# Reading a nanobody interface one swap at a time

The starting design is a 122-residue nanobody that sits against its target with all three CDR loops and part of its framework. That target is an Immunity protein 63 domain-containing protein from Tardiphaga. Every structure here is a computer model, and every effect on binding is predicted from those models rather than measured.

Target sequence: MTPLEQVDHRIRVLAARIHAPEELLPGYRHVDSGRALIEHDGHFHYMFVERGERYDMRTTDDLDELMYWTFETITSAMAGTYELMHRNSNAGDIRRLRFAHQLALLGRLDPAWADRCRAGLDDILSRHPYVDGR

Starting design: AVQLQASGGGFVQPGGSLRLSCAASGFRFSNYTMGWFRQAPGKEREFVSAILPGGRLTYYADSVKGRFTISRDNSKNTVYLQMNSLRAEDTATYYCAAFGAYDPTNDPNFYWGQGTQVTVSS

Predicted structure:
């Protein structure tokens, strides 16, 4: 198996645990906008593409780091959809529902990933506290 | 600054069609789930439709399924709502919204467009 075939296999195993839509999984040669691209040239490169422009590129040799980046992105998208479809039941800041759902999804994969994501969300909230009543 | 500008509303007879557009700027549109909501007078805002990044996965409220179609053109930073077989109960102000999968630059991460009025009446 090539490094990218091993990465794809692991992503698909983890995605099945949270029922992630295939449309949210990374690509490896060509991607539609909104999907991550993973390349390997001796190191793993994780990035996004918009109108042919690569952006937010990150590089690692650590498979666990690559999996975290991948599933943090996937669960963020899943949580956004979840929040959209349940917004009418949320009287407070709509980010409450989205953030809680993302943490639950990551926790089903790896509790340490959920803890790491929570720290990032807490940092966001320290700068942009919840605003209830919107 | 993030901007979402909904347009394409108007007056239409029952059974008619309208196409709403929502032009977006100030964020990386292609990474966002986009959606439509509506609010009739005296009612709470309700979900109409959503489309995930990449444009292949779509969701609809039961009340519009089969009649409305959401789509997006990431090259134009625009989301659309094709509304067919319109009924009086579709009369509402329609709002577009953006929901990021990830936003590392981070302002408060709910972006609402200004609404566009749809009135279905004989």
């Amino acid at each position: 198996m090539t490094p990218l075939e091993q990465v794809d296999h692991r992503i698909r195993v983890l995605a099945a645990r949270i029922h992630a839509p295939e449309e949210l999984l990374p690509g490896y040669r060509h991607v539609d906008s909104g999907r991550a691209l993973i390349e390997h040239d001796g190191h793993f490169h994780y990035m996004f593409v918009e109108r042919g422009e690569r952006y937010d590129m990150r590089t690692t040799d650590d498979l666990d780091e690559l999996m975290y980046w991948t599933f943090e992105t996937i669960t963020s998208a899943m949580a956004g959809t979840y929040e959209l479809m349940h917004r009418n039941s949320n009287a407070g800041d709509i980010r409450r529902l989205r953030f809680a759902h993302q943490l639950a999804l990551l926790g089903r994969l790896d509790p340490a990933w959920a803890d790491r994501c929570r720290a990032g969300l807490d940092d966001i909230l320290s700068r942009h506290p919840y605003v209830d009543g919107r | 600054a993030v901007q979402l500008q909904a347009s394409g509303g108007g007056f239409v007879q029952p059974g008619g069609s309208l196409r709403l557009s929502c032009a977006a700027s100030g964020f990386r549109f292609s990474n966002y789930t986009m959606g439509w909501f509506r609010q009739a007078p005296g009612k709470e805002r309700e979900f109409v439709s959503a489309i995930l990044p990449g444009g292949r996965l779509t969701y609809y409220a039961d009340s519009v399924k089969g009649r409305f179609t959401i789509s997006r053109d990431n090259s134009k930073n625009t989301v659309y709502l094709q509304m067919n077989s319109l009924r009086a109960e579709d009369t509402a102000t329609y709002y577009c919204a953006a929901f990021g999968a990830y936003d590392p630059t981070n302002d408060p991460n709910f972006y609402w467009g200004q609404g566009t009025q749809v009135t279905v009446s004989s």

Residues are numbered sequentially along each chain, not by antibody convention. In the binder's CDR1, R28 forms a salt bridge with target E50, and N31 hydrogen-bonds to target Y55. CDR2 lies against target P21, E23 and L24, while the CDR3 backbone bonds to target S76 and R98. Framework residues F37, F47 and W112 cover a patch formed by target L84, M85 and R87.

## Around the three loops

The first trial, R28V in CDR1, ranks about the same as the start. The arginine lies against target Y55 and pairs with E50, whereas the short valine finds no lasting partner. The binder shifts, losing N31's hydrogen bond but adding CDR3 contacts with target R95, R98 and F99. These gains may offset the losses, and R28 stays.

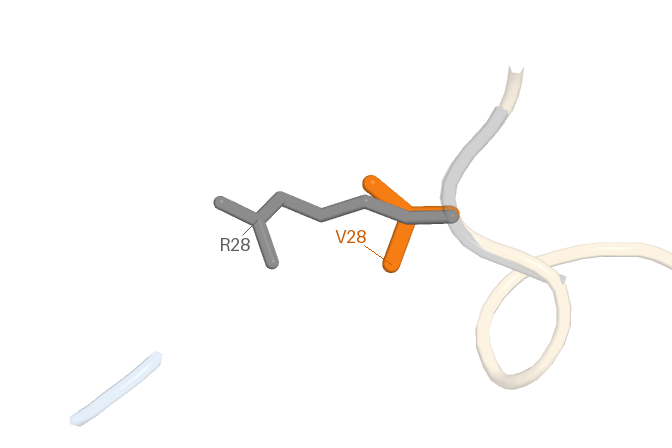
R28V with the old binder laid onto the new pose, the old side chain gray and the new one orange; target residues, blue in close-ups, are too distant to appear here. Here and below, any dashes link polar atoms that lie close in one sampled model; the description keeps to bonds found in a majority of the models.

In CDR2, G54E leaves computed binding essentially unchanged. Glycine only grazes target S33, and the much larger glutamate does no more. The pose moves, trading contacts with target Y55 and L24 for others with R95 and R98. The added charge appears to find no use, and the swap is set aside.

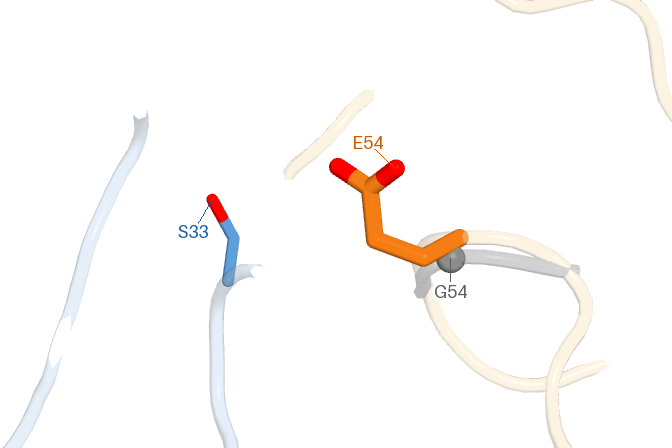
G54E beside target S33, with the old binder laid onto the new pose.

The CDR3 swap F110H is neither favored nor disfavored by the calculation. Phenylalanine rests against target R87 and I94, while histidine instead hydrogen-bonds to target E83 and R87. Polar bonds seem to be a fair exchange for nonpolar packing in this mixed neighborhood. F110 remains.

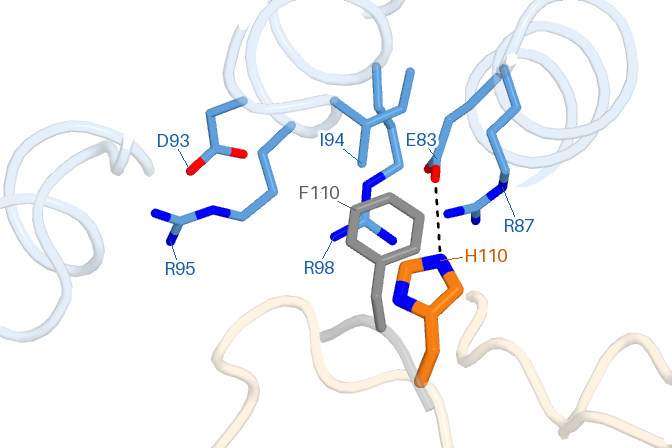
F110H among target E83, R87, I94 and their neighbors.

Reversing a CDR2 charge with R56E makes no real difference to the ranking. Arginine leans on target E23. Glutamate bonds to that residue through the backbone but also brings two negative charges together. New contacts from binder L52 and G54 to the same target residue may balance the repulsion. The start is still the best design so far.

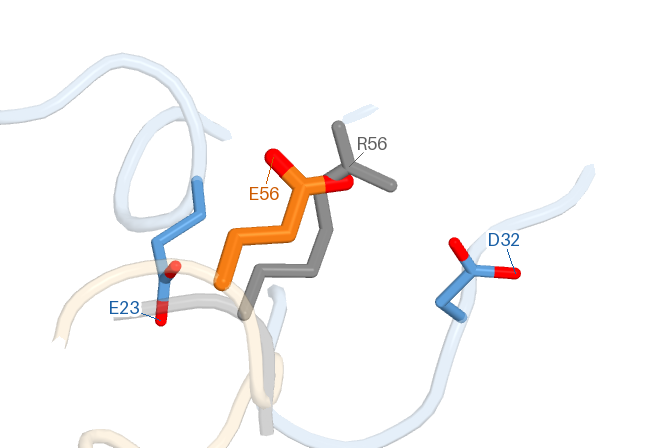
R56E near target E23 and D32.

## CDR1 and the surface beneath it

With N31T, predicted binding holds roughly level. Threonine gives up asparagine's hydrogen bond to target Y55 and merely brushes G34 and Y55. Next door, binder S30 picks up a hydrogen bond to target E50, which may compensate. The swap is not kept.

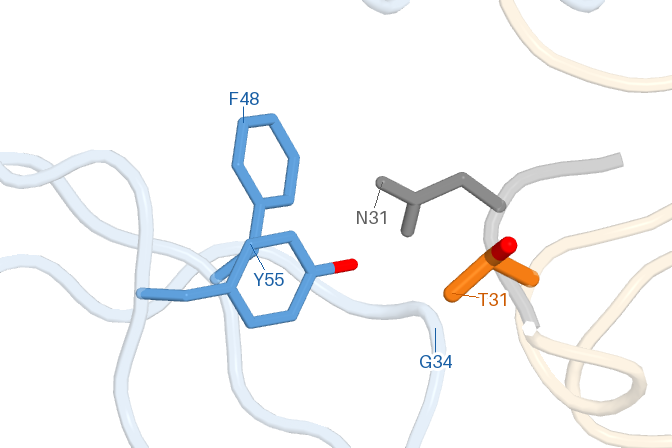
N31T facing target G34, F48 and Y55.

At the same position, N31R is predicted to boost binding greatly. Where asparagine offers a hydrogen bond, arginine stretches along target G34, F48 and Y55 and forms a salt bridge with target D56. Its long chain and flat, charged tip plausibly suit an aromatic surface with an acid nearby. Binder S30 also gains hydrogen bonds to target G34 and E50, though R28 loses its salt bridge. This becomes the best design so far, and R31 is carried forward.

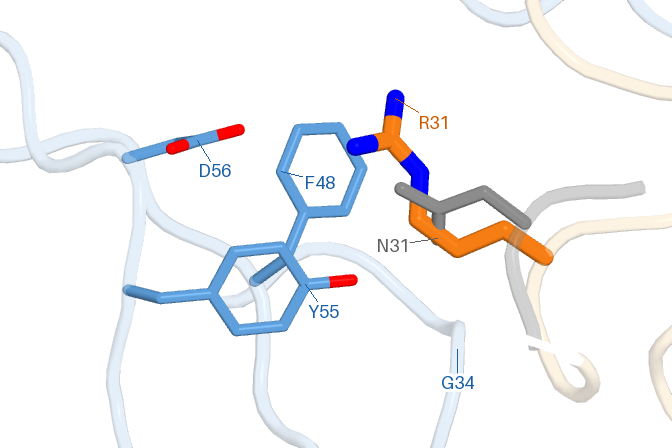
N31R with target G34, F48, Y55 and D56.

Two residues along, T33D ranks far worse. Threonine hydrogen-bonds to target T81, on a helix. The aspartate variant yields no reliable pose, so its contacts cannot be read. Burying a negative charge against that helix could be costly, but this is conjecture. T33 stays.

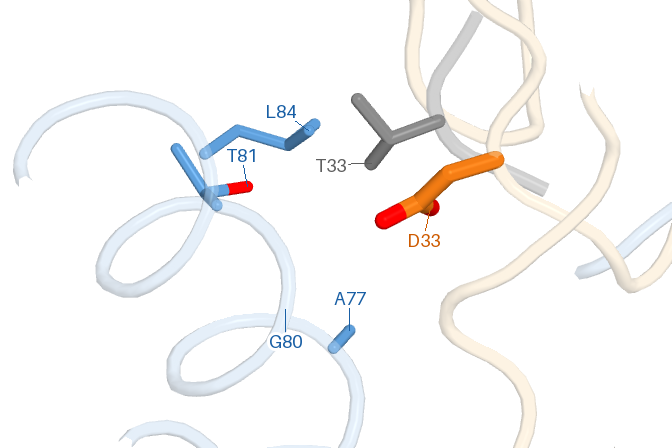
T33D by target A77, G80, T81 and L84.

## Along CDR3 and CDR2

The calculation favors Y102M in CDR3. Tyrosine nestles against target F99 and I124 and makes a backbone hydrogen bond to S76, yet methionine holds no consistent contact. The binder repositions: W112 gains packing against target R87, while F110 leaves that residue and P108 leaves target R95. The contacts do not readily explain the gain, though removing the ring may let the binder settle differently. M102 joins R31 in the best design so far.

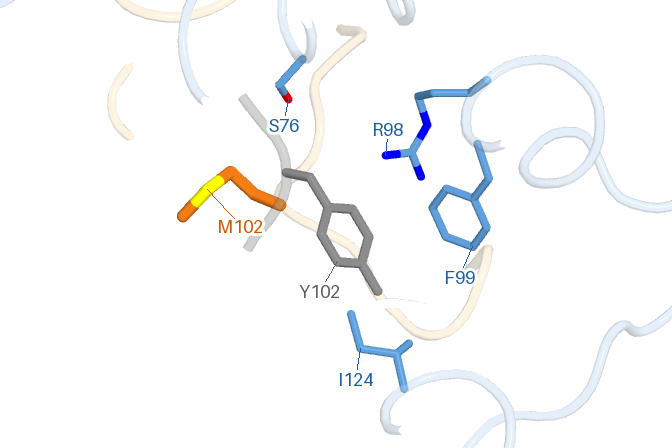
Y102M with target S76, R98, F99 and I124.

Computed binding goes down sharply with P53K in CDR2. Proline sits against the nonpolar target L24, whereas lysine only skims S33 and G34. As the pose shifts, binder R31 comes away from target G34 and F48, and T33 loses its bond to target T81. Proline's rigid ring may hold CDR2 in a shape that also helps seat CDR1, and it is retained.

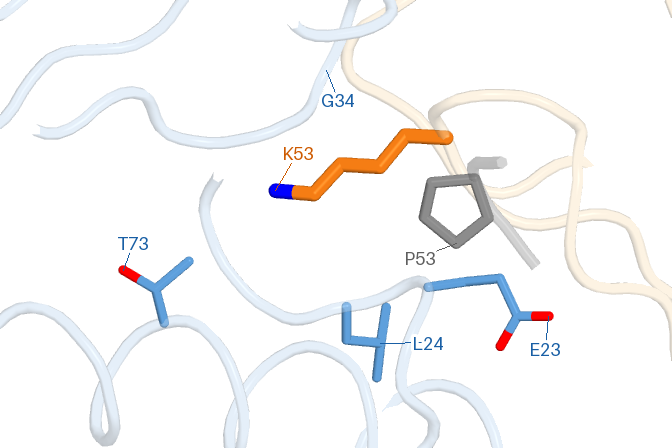
P53K near target E23, L24, G34 and T73.

The neighboring swap L52H is predicted to destabilize the complex substantially. Leucine spans target P21, E23, L24 and T81. Histidine keeps only the last two, adding a hydrogen bond to T81. Neither that bond nor a regained salt bridge from binder R31 to target D56 rescues the design, which suggests that a flat, polar ring fills this spot less well than a branched, nonpolar chain. L52 stays.

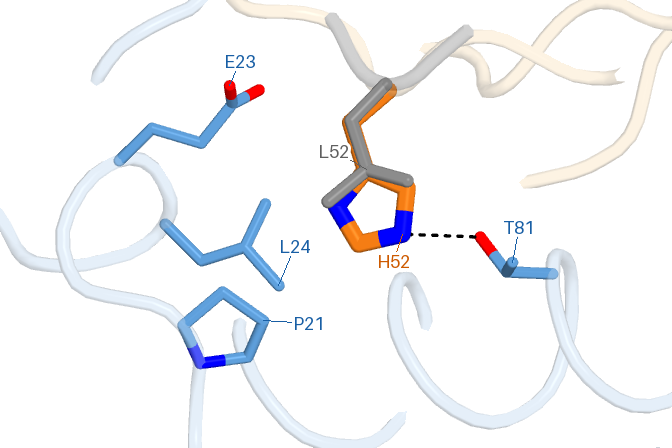
L52H amid target P21, E23, L24 and T81.

Back in CDR3, D107E ranks worse. Both acids sit at the fringe of the interface, aspartate just reaching target R134 and glutamate just reaching I124 and H128. The extra carbon comes with a shifted pose, in which binder G55 loses its backbone bond to target E23, although other contacts form. The cost seems indirect, and the swap is dropped.

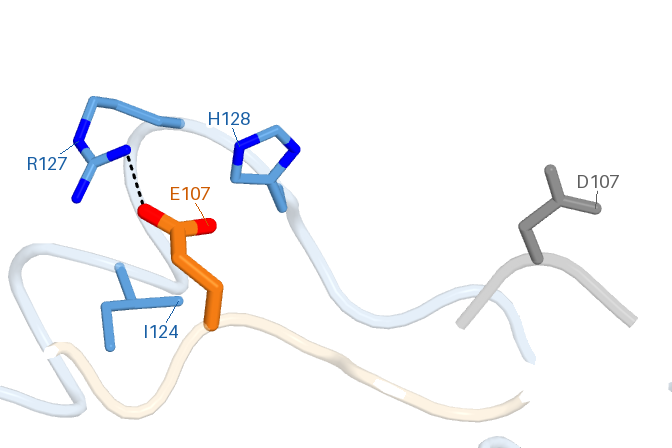
D107E near target I124, R127 and H128, with the old binder laid onto the new pose.

## CDR1 and the base of CDR3

R31L is predicted to diminish binding severely. Arginine covers target G34 and F48 in the best design so far, but leucine reaches only Y55. The binder moves, losing packing at S30, T33 and P53 and bringing its D103 close to the like-charged target D56. Nonpolar bulk alone apparently cannot replace arginine's reach and polar tip, so R31 is kept.

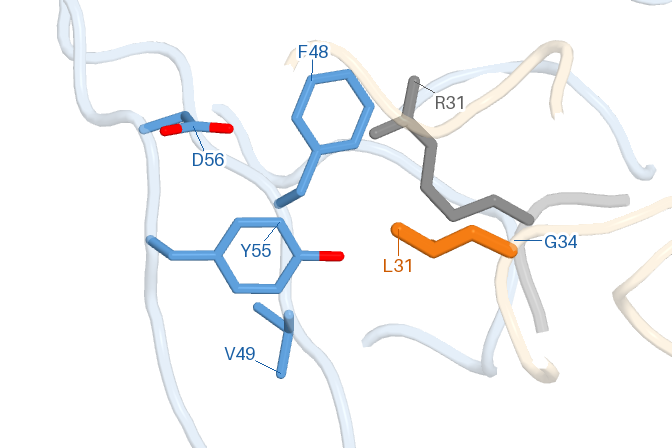
R31L against target G34, F48, V49, Y55 and D56.

With F99Q, near the start of the binder's CDR3, computed binding goes up. Phenylalanine and glutamine both rest on target G80, and elsewhere binder Y59 loses its contact with target T81, so the contacts offer no clear reason. A slimmer, polar side chain may be easier to accommodate near the charged target residues E83 and R87. Q99 is carried forward alongside R31 and M102.

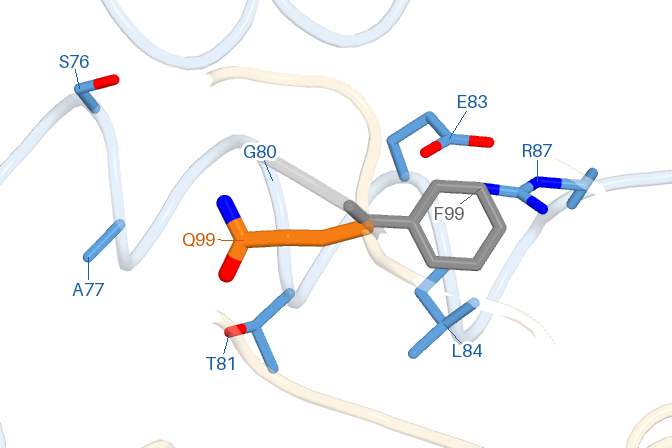
Binder F99Q beside target G80, with T81, E83, L84 and R87 among the surrounding residues.

One position later, G100E is disfavored by the calculation. Glycine makes only glancing contact with target E83, R87 and R98. Glutamate gains a backbone bond to target R98, but the pose changes and binder R31 lifts off target G34 and F48. CDR1 forms salt bridges to target E50 and D56, which seem not to repay the lost packing. G100 remains.

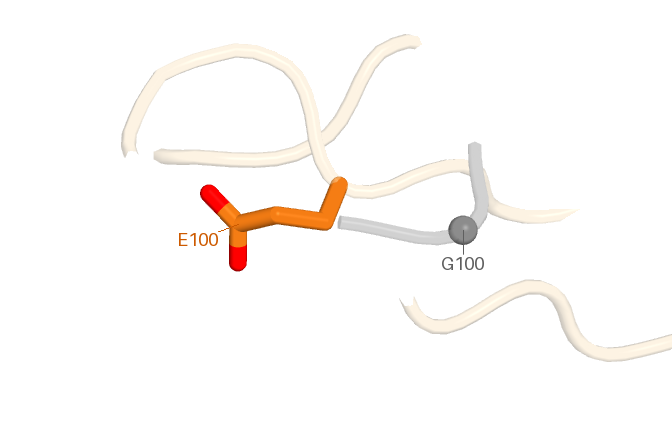
G100E with the old binder laid onto the new pose and no target residue near enough to draw.

## The arginines of CDR2 and CDR1

The binder swap R56D ranks about level with the best design so far. Here arginine lies against target E23, bonds to it through the backbone and forms a salt bridge with target D32. Aspartate keeps only the backbone bond and puts its charge near that of E23. As with R56E, reversing the charge matters little, suggesting that this side chain contributes less than its contacts imply. R56 stays.

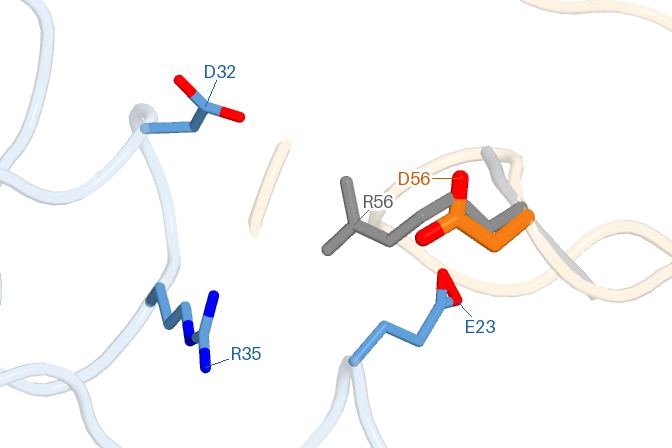
Binder R56D near target E23, D32 and R35.

In CDR1, R31S ranks far worse. Arginine lies across target G34 and F48 and hydrogen-bonds to Y55, while serine loses all of this and scarcely reaches target E50. Binder Y111 also parts from target I94. Serine is probably too short to cover the patch, and the swap is not kept.

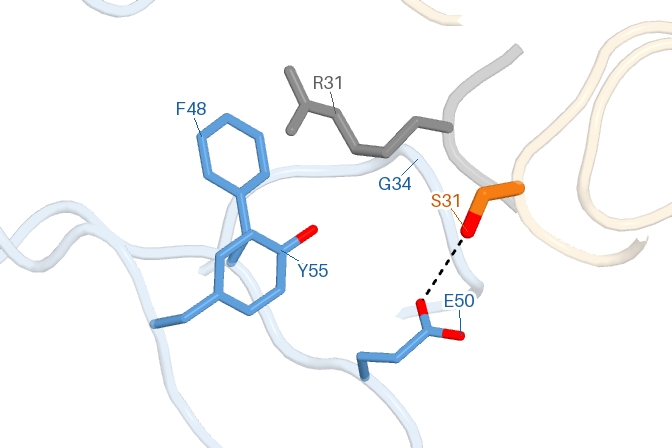
R31S with target G34, F48, E50 and Y55.

## The whole interface

The best design overall carries N31R, Y102M and F99Q. It ranks far better than the start, and its interface is predicted with confidence.

Final design: AVQLQASGGGFVQPGGSLRLSCAASGFRFSRYTMGWFRQAPGKEREFVSAILPGGRLTYYADSVKGRFTISRDNSKNTVYLQMNSLRAEDTATYYCAAQGAMDPTNDPNFYWGQGTQVTVSS

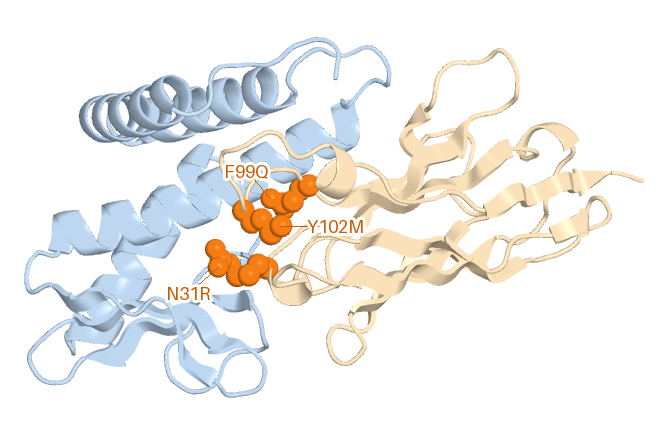
The final complex, with the target pale blue, the binder pale orange and the side chains changed by N31R, Y102M and F99Q as orange spheres.

For this target, the predictions favor a long side chain with a polar tip at binder position 31, able to cover target G34 and F48 and bond to Y55. Arginine far outranks asparagine, leucine and serine, and threonine only matches asparagine. Packing seems a better explanation than the salt bridge to target D56, which is absent from the final model and present in several lower-ranked variants.

They also favor keeping T33 against target T81, nonpolar L52 across target P21, E23 and L24, and rigid P53 beside it. In CDR3, glutamine at 99 and methionine at 102 outrank the aromatic residues they replace, though the reasons are uncertain. The framework aromatics F37, F47 and W112 cover target L84, M85 and R87 in both the starting and final models, but no trial tests them.

Binder positions 28, 54, 56 and 110 tolerate the swaps tried. What the predictions discourage is a shorter side chain at 31, aspartate at 33, histidine at 52, lysine at 53, and glutamate at 100 or 107. Above all, they favor keeping CDR1 and CDR2 closely packed against the target over trading that fit for an extra hydrogen bond or salt bridge.